User: The target is a bacterial Cupin 2 conserved barrel domain-containing protein: MENGEKRFRQICLKDKTAYIRAEGGNVGYWQNSHYHKSIREVYIVQKGMILLAQYIEGNTKINRVEKGKIFNVEPNVPHNVYMYPNTVLHTVKYGEVEEYDWQEFKELDNILKNKTMEELKKYIQ

The starting design is a 66-residue minibinder: MKFKFEDFSDDSDIDFEFNLDEAKELYEIAKLLVKYAKKYKDEELLIAAKAFLKFAKRQLKKAKKR

Where does it sit?

Model: Its two helices cover target Y19, V42, I44, I70, H90, V92 and Y94, while its loops reach target F8, R9 and I11. All structures and changes in binding described here are computed, and none has been checked by experiment. Each mutant is compared with the template, the best design so far.

User: What do S12R and F52M do?

Model: Predicted binding is about the same, so the template stays. On helix 2, methionine covers target Y19 and V92 as phenylalanine did, though the pose shifts. R12, on the binder's strand, finds no steady partner.

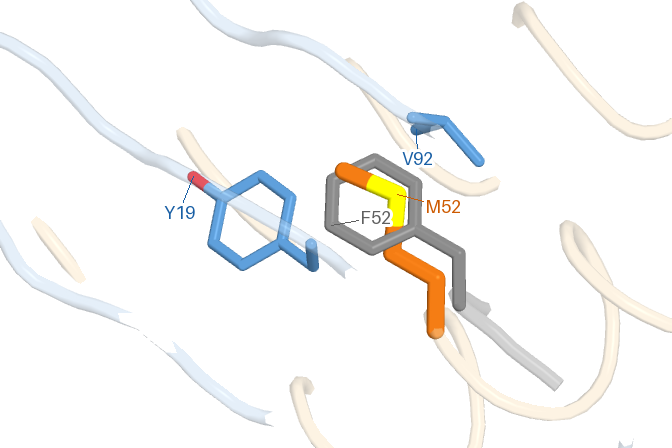
F52M beside target Y19 and V92, with the old side chain gray, the new one orange and target residues blue. The close-ups each come from a single predicted structure, whose polar contacts are dashed; the description keeps to bonds found in a majority of the models.

User: And F3M with L45V?

Model: This mutant is a far poorer predicted binder. In the template, loop residue F3 rests on target V97, and L45 of helix 2 on target Y94. The mutant cannot be placed reliably, so contacts cannot show which mutation hurts.

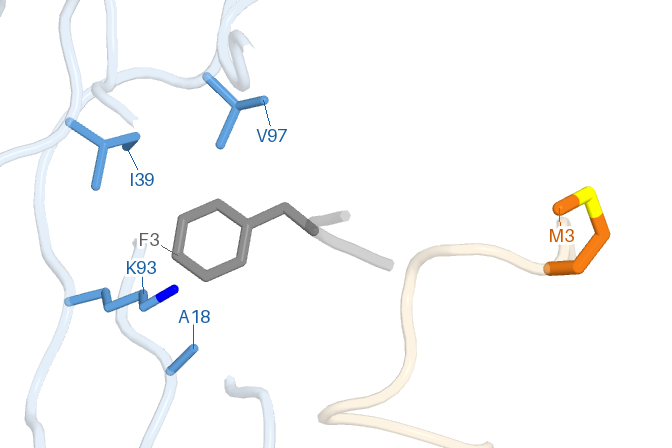
F3M laid onto the template's pose, near target A18, I39, K93 and V97.

User: What about F5W and L45Q?

Model: The predicted effect is positive, and this becomes the template. The larger W5 lies against target I11, which F5 only grazed. Q45 still touches target Y94 and adds hydrogen bonds to it and to target N72, suggesting that an amide suits this polar spot. Either mutation could be responsible.

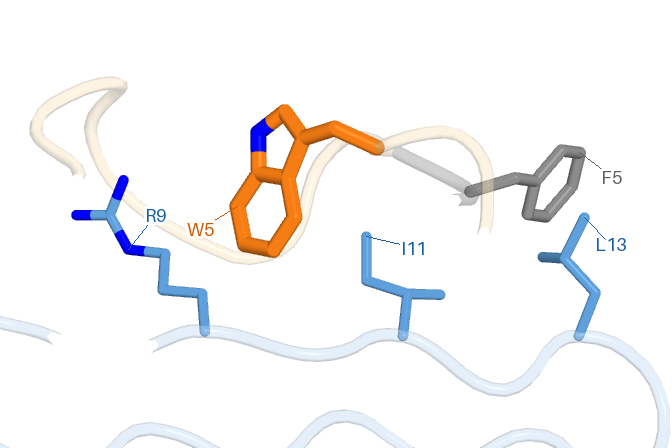
F5W near target R9, I11 and L13.

User: How do D13I, F18L, A51S and F55M fare?

Model: Together they are predicted to strengthen binding, and all are carried forward. On helix 2, the S51 hydroxyl adds a hydrogen bond to target D15, while M55 keeps target Q10 and Y19 but gives up F8. L18 retains contact with target F8, and I13 only skims the surface. The new bond may help, but is not tested alone.

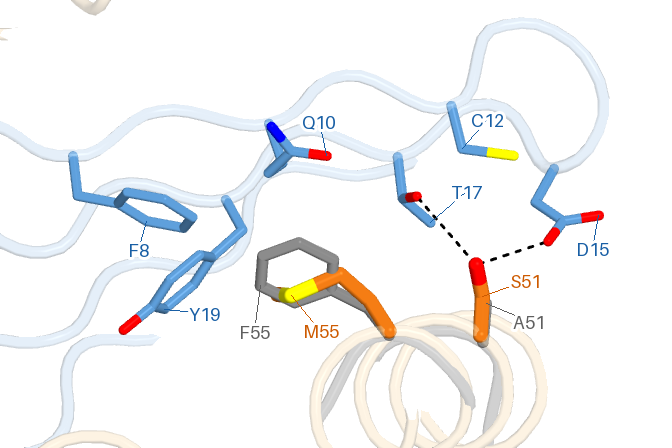
F55M and A51S with target F8, Q10, D15 and Y19.

User: What about S9N, E25H, L33F and E44D?

Model: They are predicted to weaken binding. The shorter D44 loses the salt bridge from helix 2 to target R40. On helix 1, the bulkier F33 additionally reaches target I70, and the pose shifts. Lost charge pairing or crowding could explain the result.

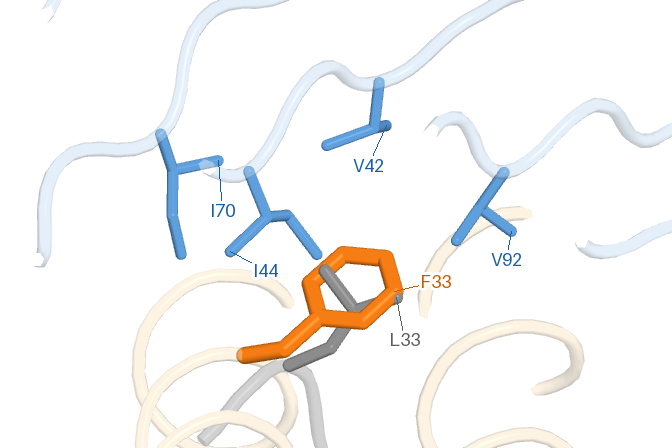
L33F among target V42, I44, I70 and V92.

User: And S12V with Q45L?

Model: The predicted effect is strongly negative. Leucine touches target V42 and Y94 but cannot make glutamine's hydrogen bonds, and binder Y36 also loses its bond to target N72. New contacts from V12 to target Q10 and I11 apparently do not compensate.

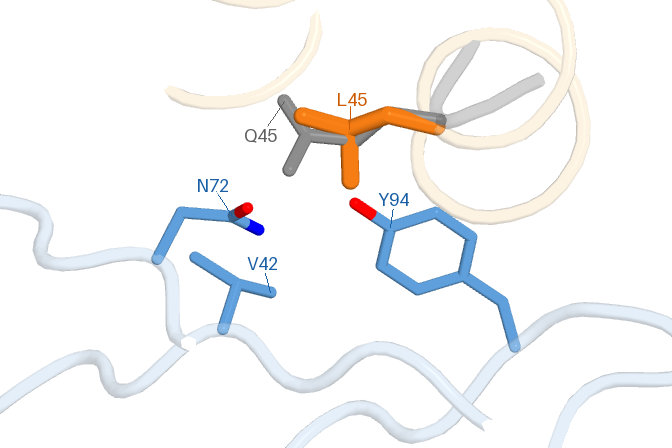
Q45L beside target V42, N72 and Y94.

User: What if Q45L comes with M1Q, E6D and I14V?

Model: That mutant is a poorer predicted binder. The hydrogen bonds from position 45 to target N72 and Y94 vanish again, and the pose moves. The other positions hardly engage the target, making Q45L the likeliest cause.

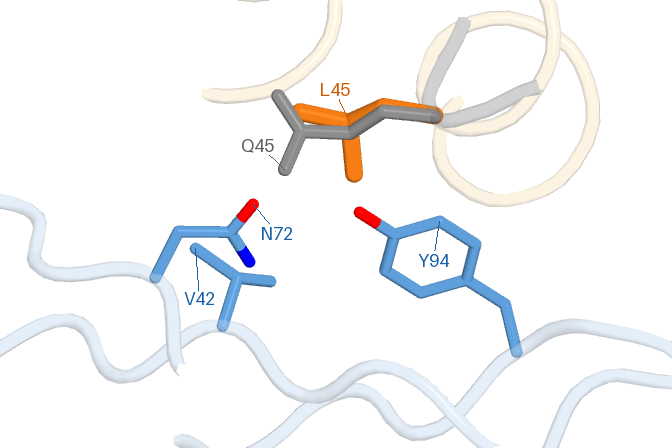
Q45L in this mutant, with target V42, N72 and Y94.

User: What do D7L, I14K, Q45N and S51N do?

Model: They are predicted to weaken binding greatly, and no reliable pose emerges. N45 may be too short to reach target N72 and Y94, and N51 may fit target D15 less well than serine, but both ideas are conjecture.

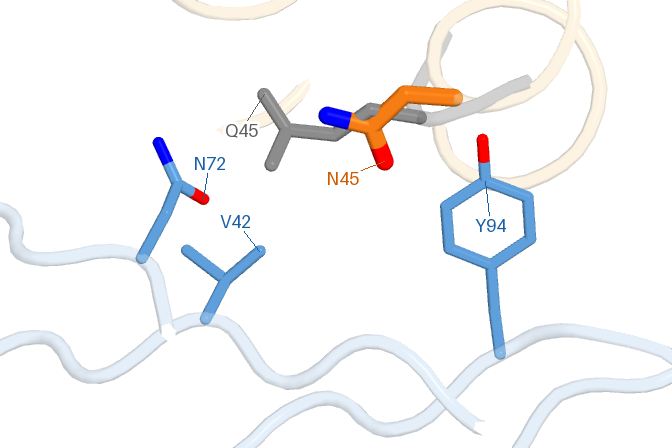
Q45N near target V42, N72 and Y94.

User: And S12V with L26D?

Model: The predicted effect is neutral, so neither is kept. On helix 1, D26 trades leucine's packing against target Y19 for a hydrogen bond to it and a salt bridge to target R21, perhaps an even exchange. V12 being tolerated here further implicates Q45L in their earlier pairing.

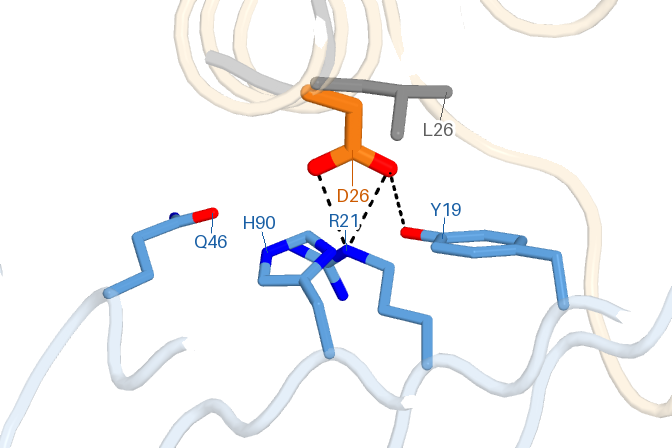
L26D with target Y19, R21, Q46 and H90.

User: How about E22I, L33N, K54R and M55F?

Model: This is a much poorer predicted binder, with no dependable placement. L33 normally sits on the hydrophobic target residues V42, I44 and V92, where polar asparagine would plausibly be costly. The other mutations may contribute.

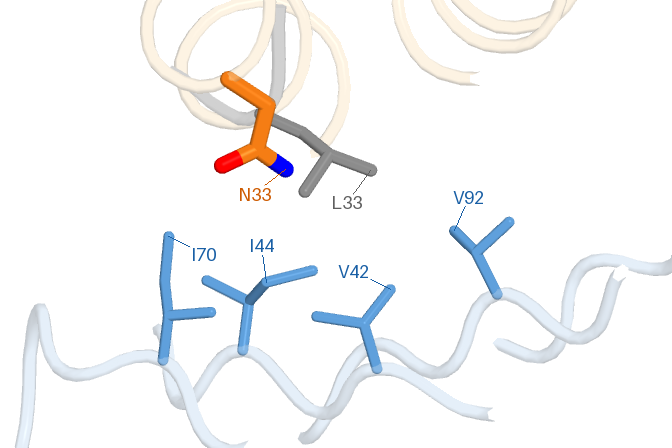
L33N laid onto the template's pose, among target V42, I44, I70 and V92.

User: What happens with L18I and F52Y?

Model: The pair is predicted to weaken binding sharply. Y52 keeps the contacts with target Y19 and V92 and adds a hydrogen bond to target H90, but loop residue I18 loses target F8 and the pose shifts. Isoleucine's branching or tyrosine's hydroxyl may disturb the fit.

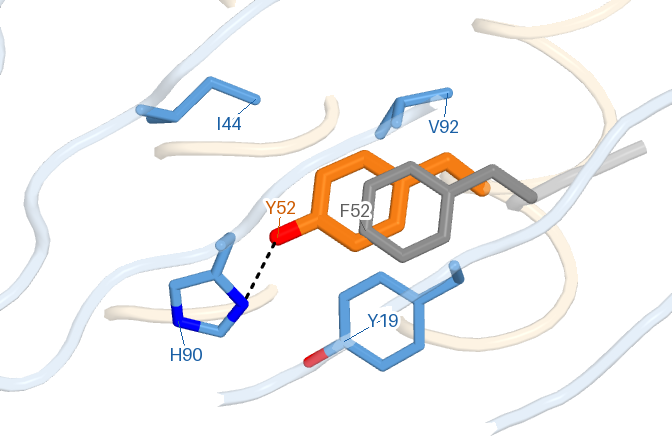
F52Y beside target Y19, I44, H90 and V92.

User: And D11W with F16G?

Model: This mutant is a better predicted binder and becomes the template. Loop residue D11 paired with target R7 but lay near the like-charged target E5. W11 instead spreads its broad ring across target Q10, I11, C12, T17, A18 and Y19. G16 largely releases target F8, the pose shifts, and binder S12 and I14 form backbone hydrogen bonds with target I11 and R9. Tryptophan may anchor this strand pairing while glycine's flexibility permits it.

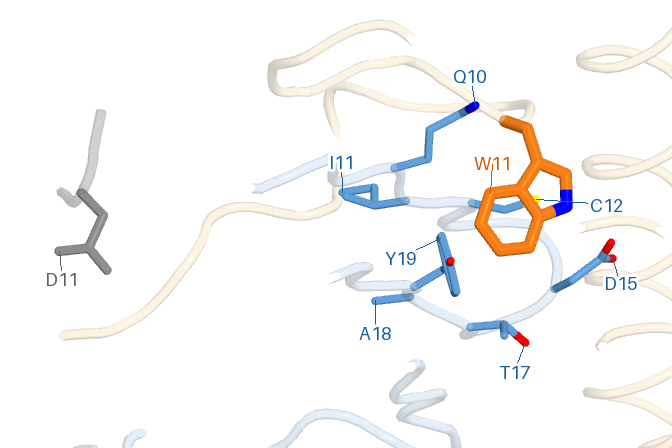
D11W with the old binder laid onto the new pose, near target Q10, I11, C12, T17, A18 and Y19.

User: What about W11E and Q45L?

Model: The predicted effect is large and negative. E11 holds none of tryptophan's contacts, and the backbone bonds from binder S12 and I14 disappear. L45 also forfeits the hydrogen bonds to target N72 and Y94, so both sites may contribute.

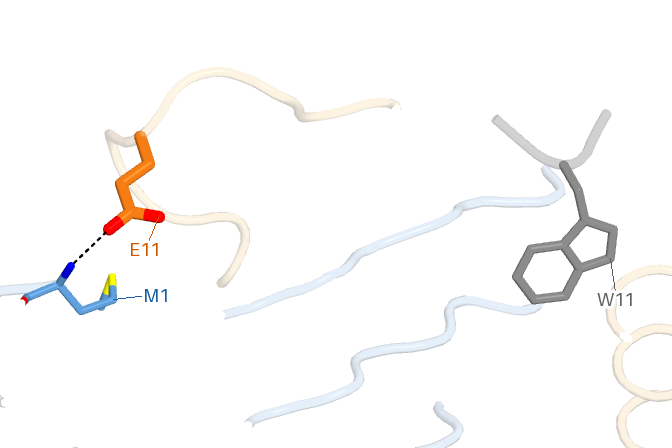
W11E with the old binder laid onto the new pose, and target M1 drawn.

User: How do D15N, E17Q, A48E and F52W fare?

Model: They make a far poorer predicted binder, whose pose is uncertain. Neutralizing binder D15 would remove its salt bridge to target R9. On helix 2, E48 and W52 might crowd target Y94, Y19 and V92. These possibilities cannot be separated.

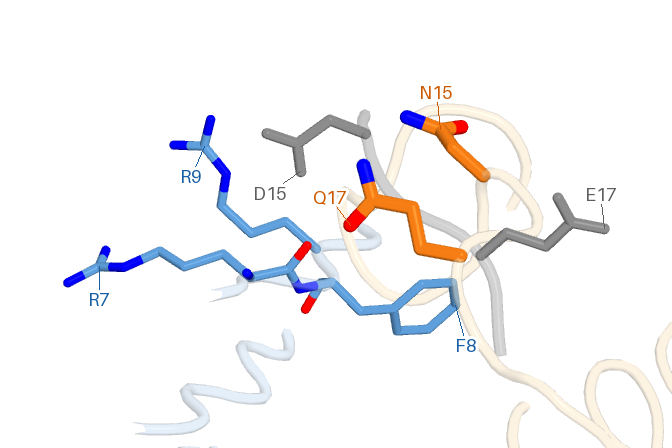
D15N and E17Q laid onto the template's pose, near target R7, F8 and R9.

User: And L18K with E22Q?

Model: These are predicted to weaken binding substantially. On helix 1, uncharged Q22 loses the salt bridges to target K6 and R21. K18 still touches target F8, but brings a charge to a formerly hydrophobic contact. Either change could matter.

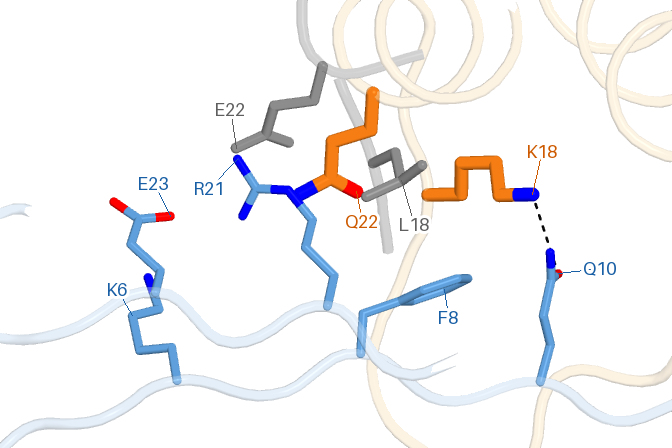
E22Q and L18K with target K6, F8, R21 and E23.

User: What do M1I and L33M do?

Model: Predicted binding is essentially unchanged, and the template stays. Flexible, hydrophobic M33 covers target V42, I44 and V92 as leucine does. Binder position 1 has no lasting contact either way.

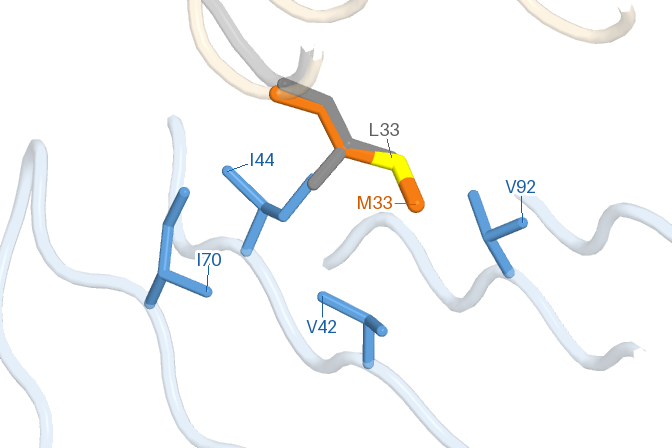
L33M among target V42, I44, I70 and V92.

User: How about E22L and M55A?

Model: The predicted effect is roughly neutral, so neither is adopted. L22 exchanges the salt bridges for contact with target F8, while A55 loses target Q10 and Y19. Binder E25 gains contacts with target R21 and H90, possibly compensating. The E22 salt bridges thus seem replaceable, which casts more suspicion on L18K.

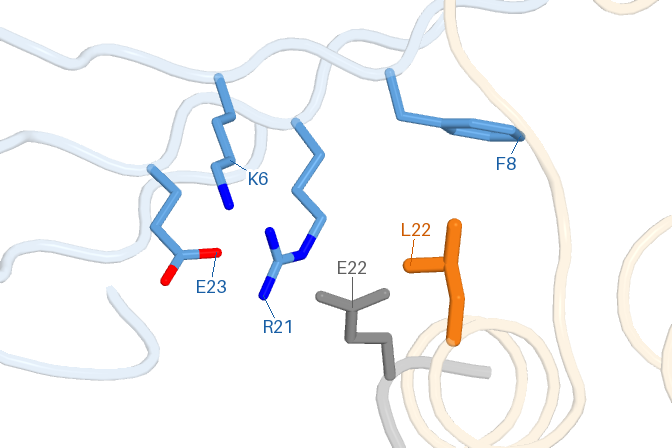
E22L near target K6, F8, R21 and E23.

User: And S12G with L26T?

Model: This is a comparable predicted binder, leaving the template in place. T26 keeps target Y19 and adds H90. G12 loses its backbone bond to target I11, and binder W11 loses part of its footprint. The contacts do not explain why this costs so little.

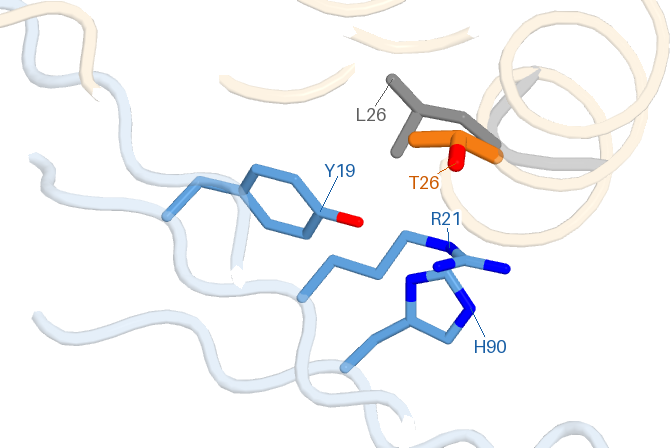
L26T beside target Y19, R21 and H90.

User: Which design is best overall?

Model: The template carrying F5W, D11W, D13I, F16G, F18L, L45Q, A51S and F55M, a far better predicted binder than the start: MKFKWEDFSDWSIIDGELNLDEAKELYEIAKLLVKYAKKYKDEEQLIAAKSFLKMAKRQLKKAKKR

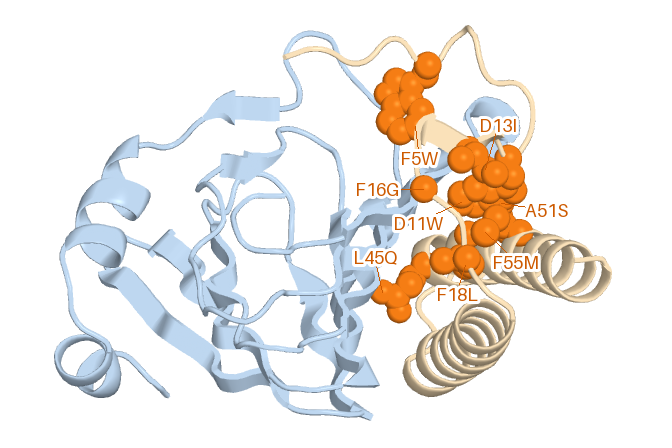
The final complex, with the target pale blue, the binder pale orange and side chains that differ from the start as orange spheres.

User: What does this target want from a binder?

Model: The predictions favor a hydrophobic center, with binder I29, L33 and F52 covering target Y19, V42, I44 and V92. Around it they favor matched polar groups: binder Q45 for target N72 and Y94, S51 for target D15, and acidic D42 and E44 for target R40. Along target F8 to C12, they favor a large aromatic at binder position 11, leucine at 18, and a paired strand whose D15 meets target R9.

Binder positions 12, 22, 26 and 55 tolerate some variation, and methionine can serve at 33 or 52. Because the mutations come in groups, the warnings are inferences: avoid leucine or shorter side chains at 45, glutamate at 11, lysine or isoleucine at 18, a polar residue at 33, and extra bulk at 48 or 52.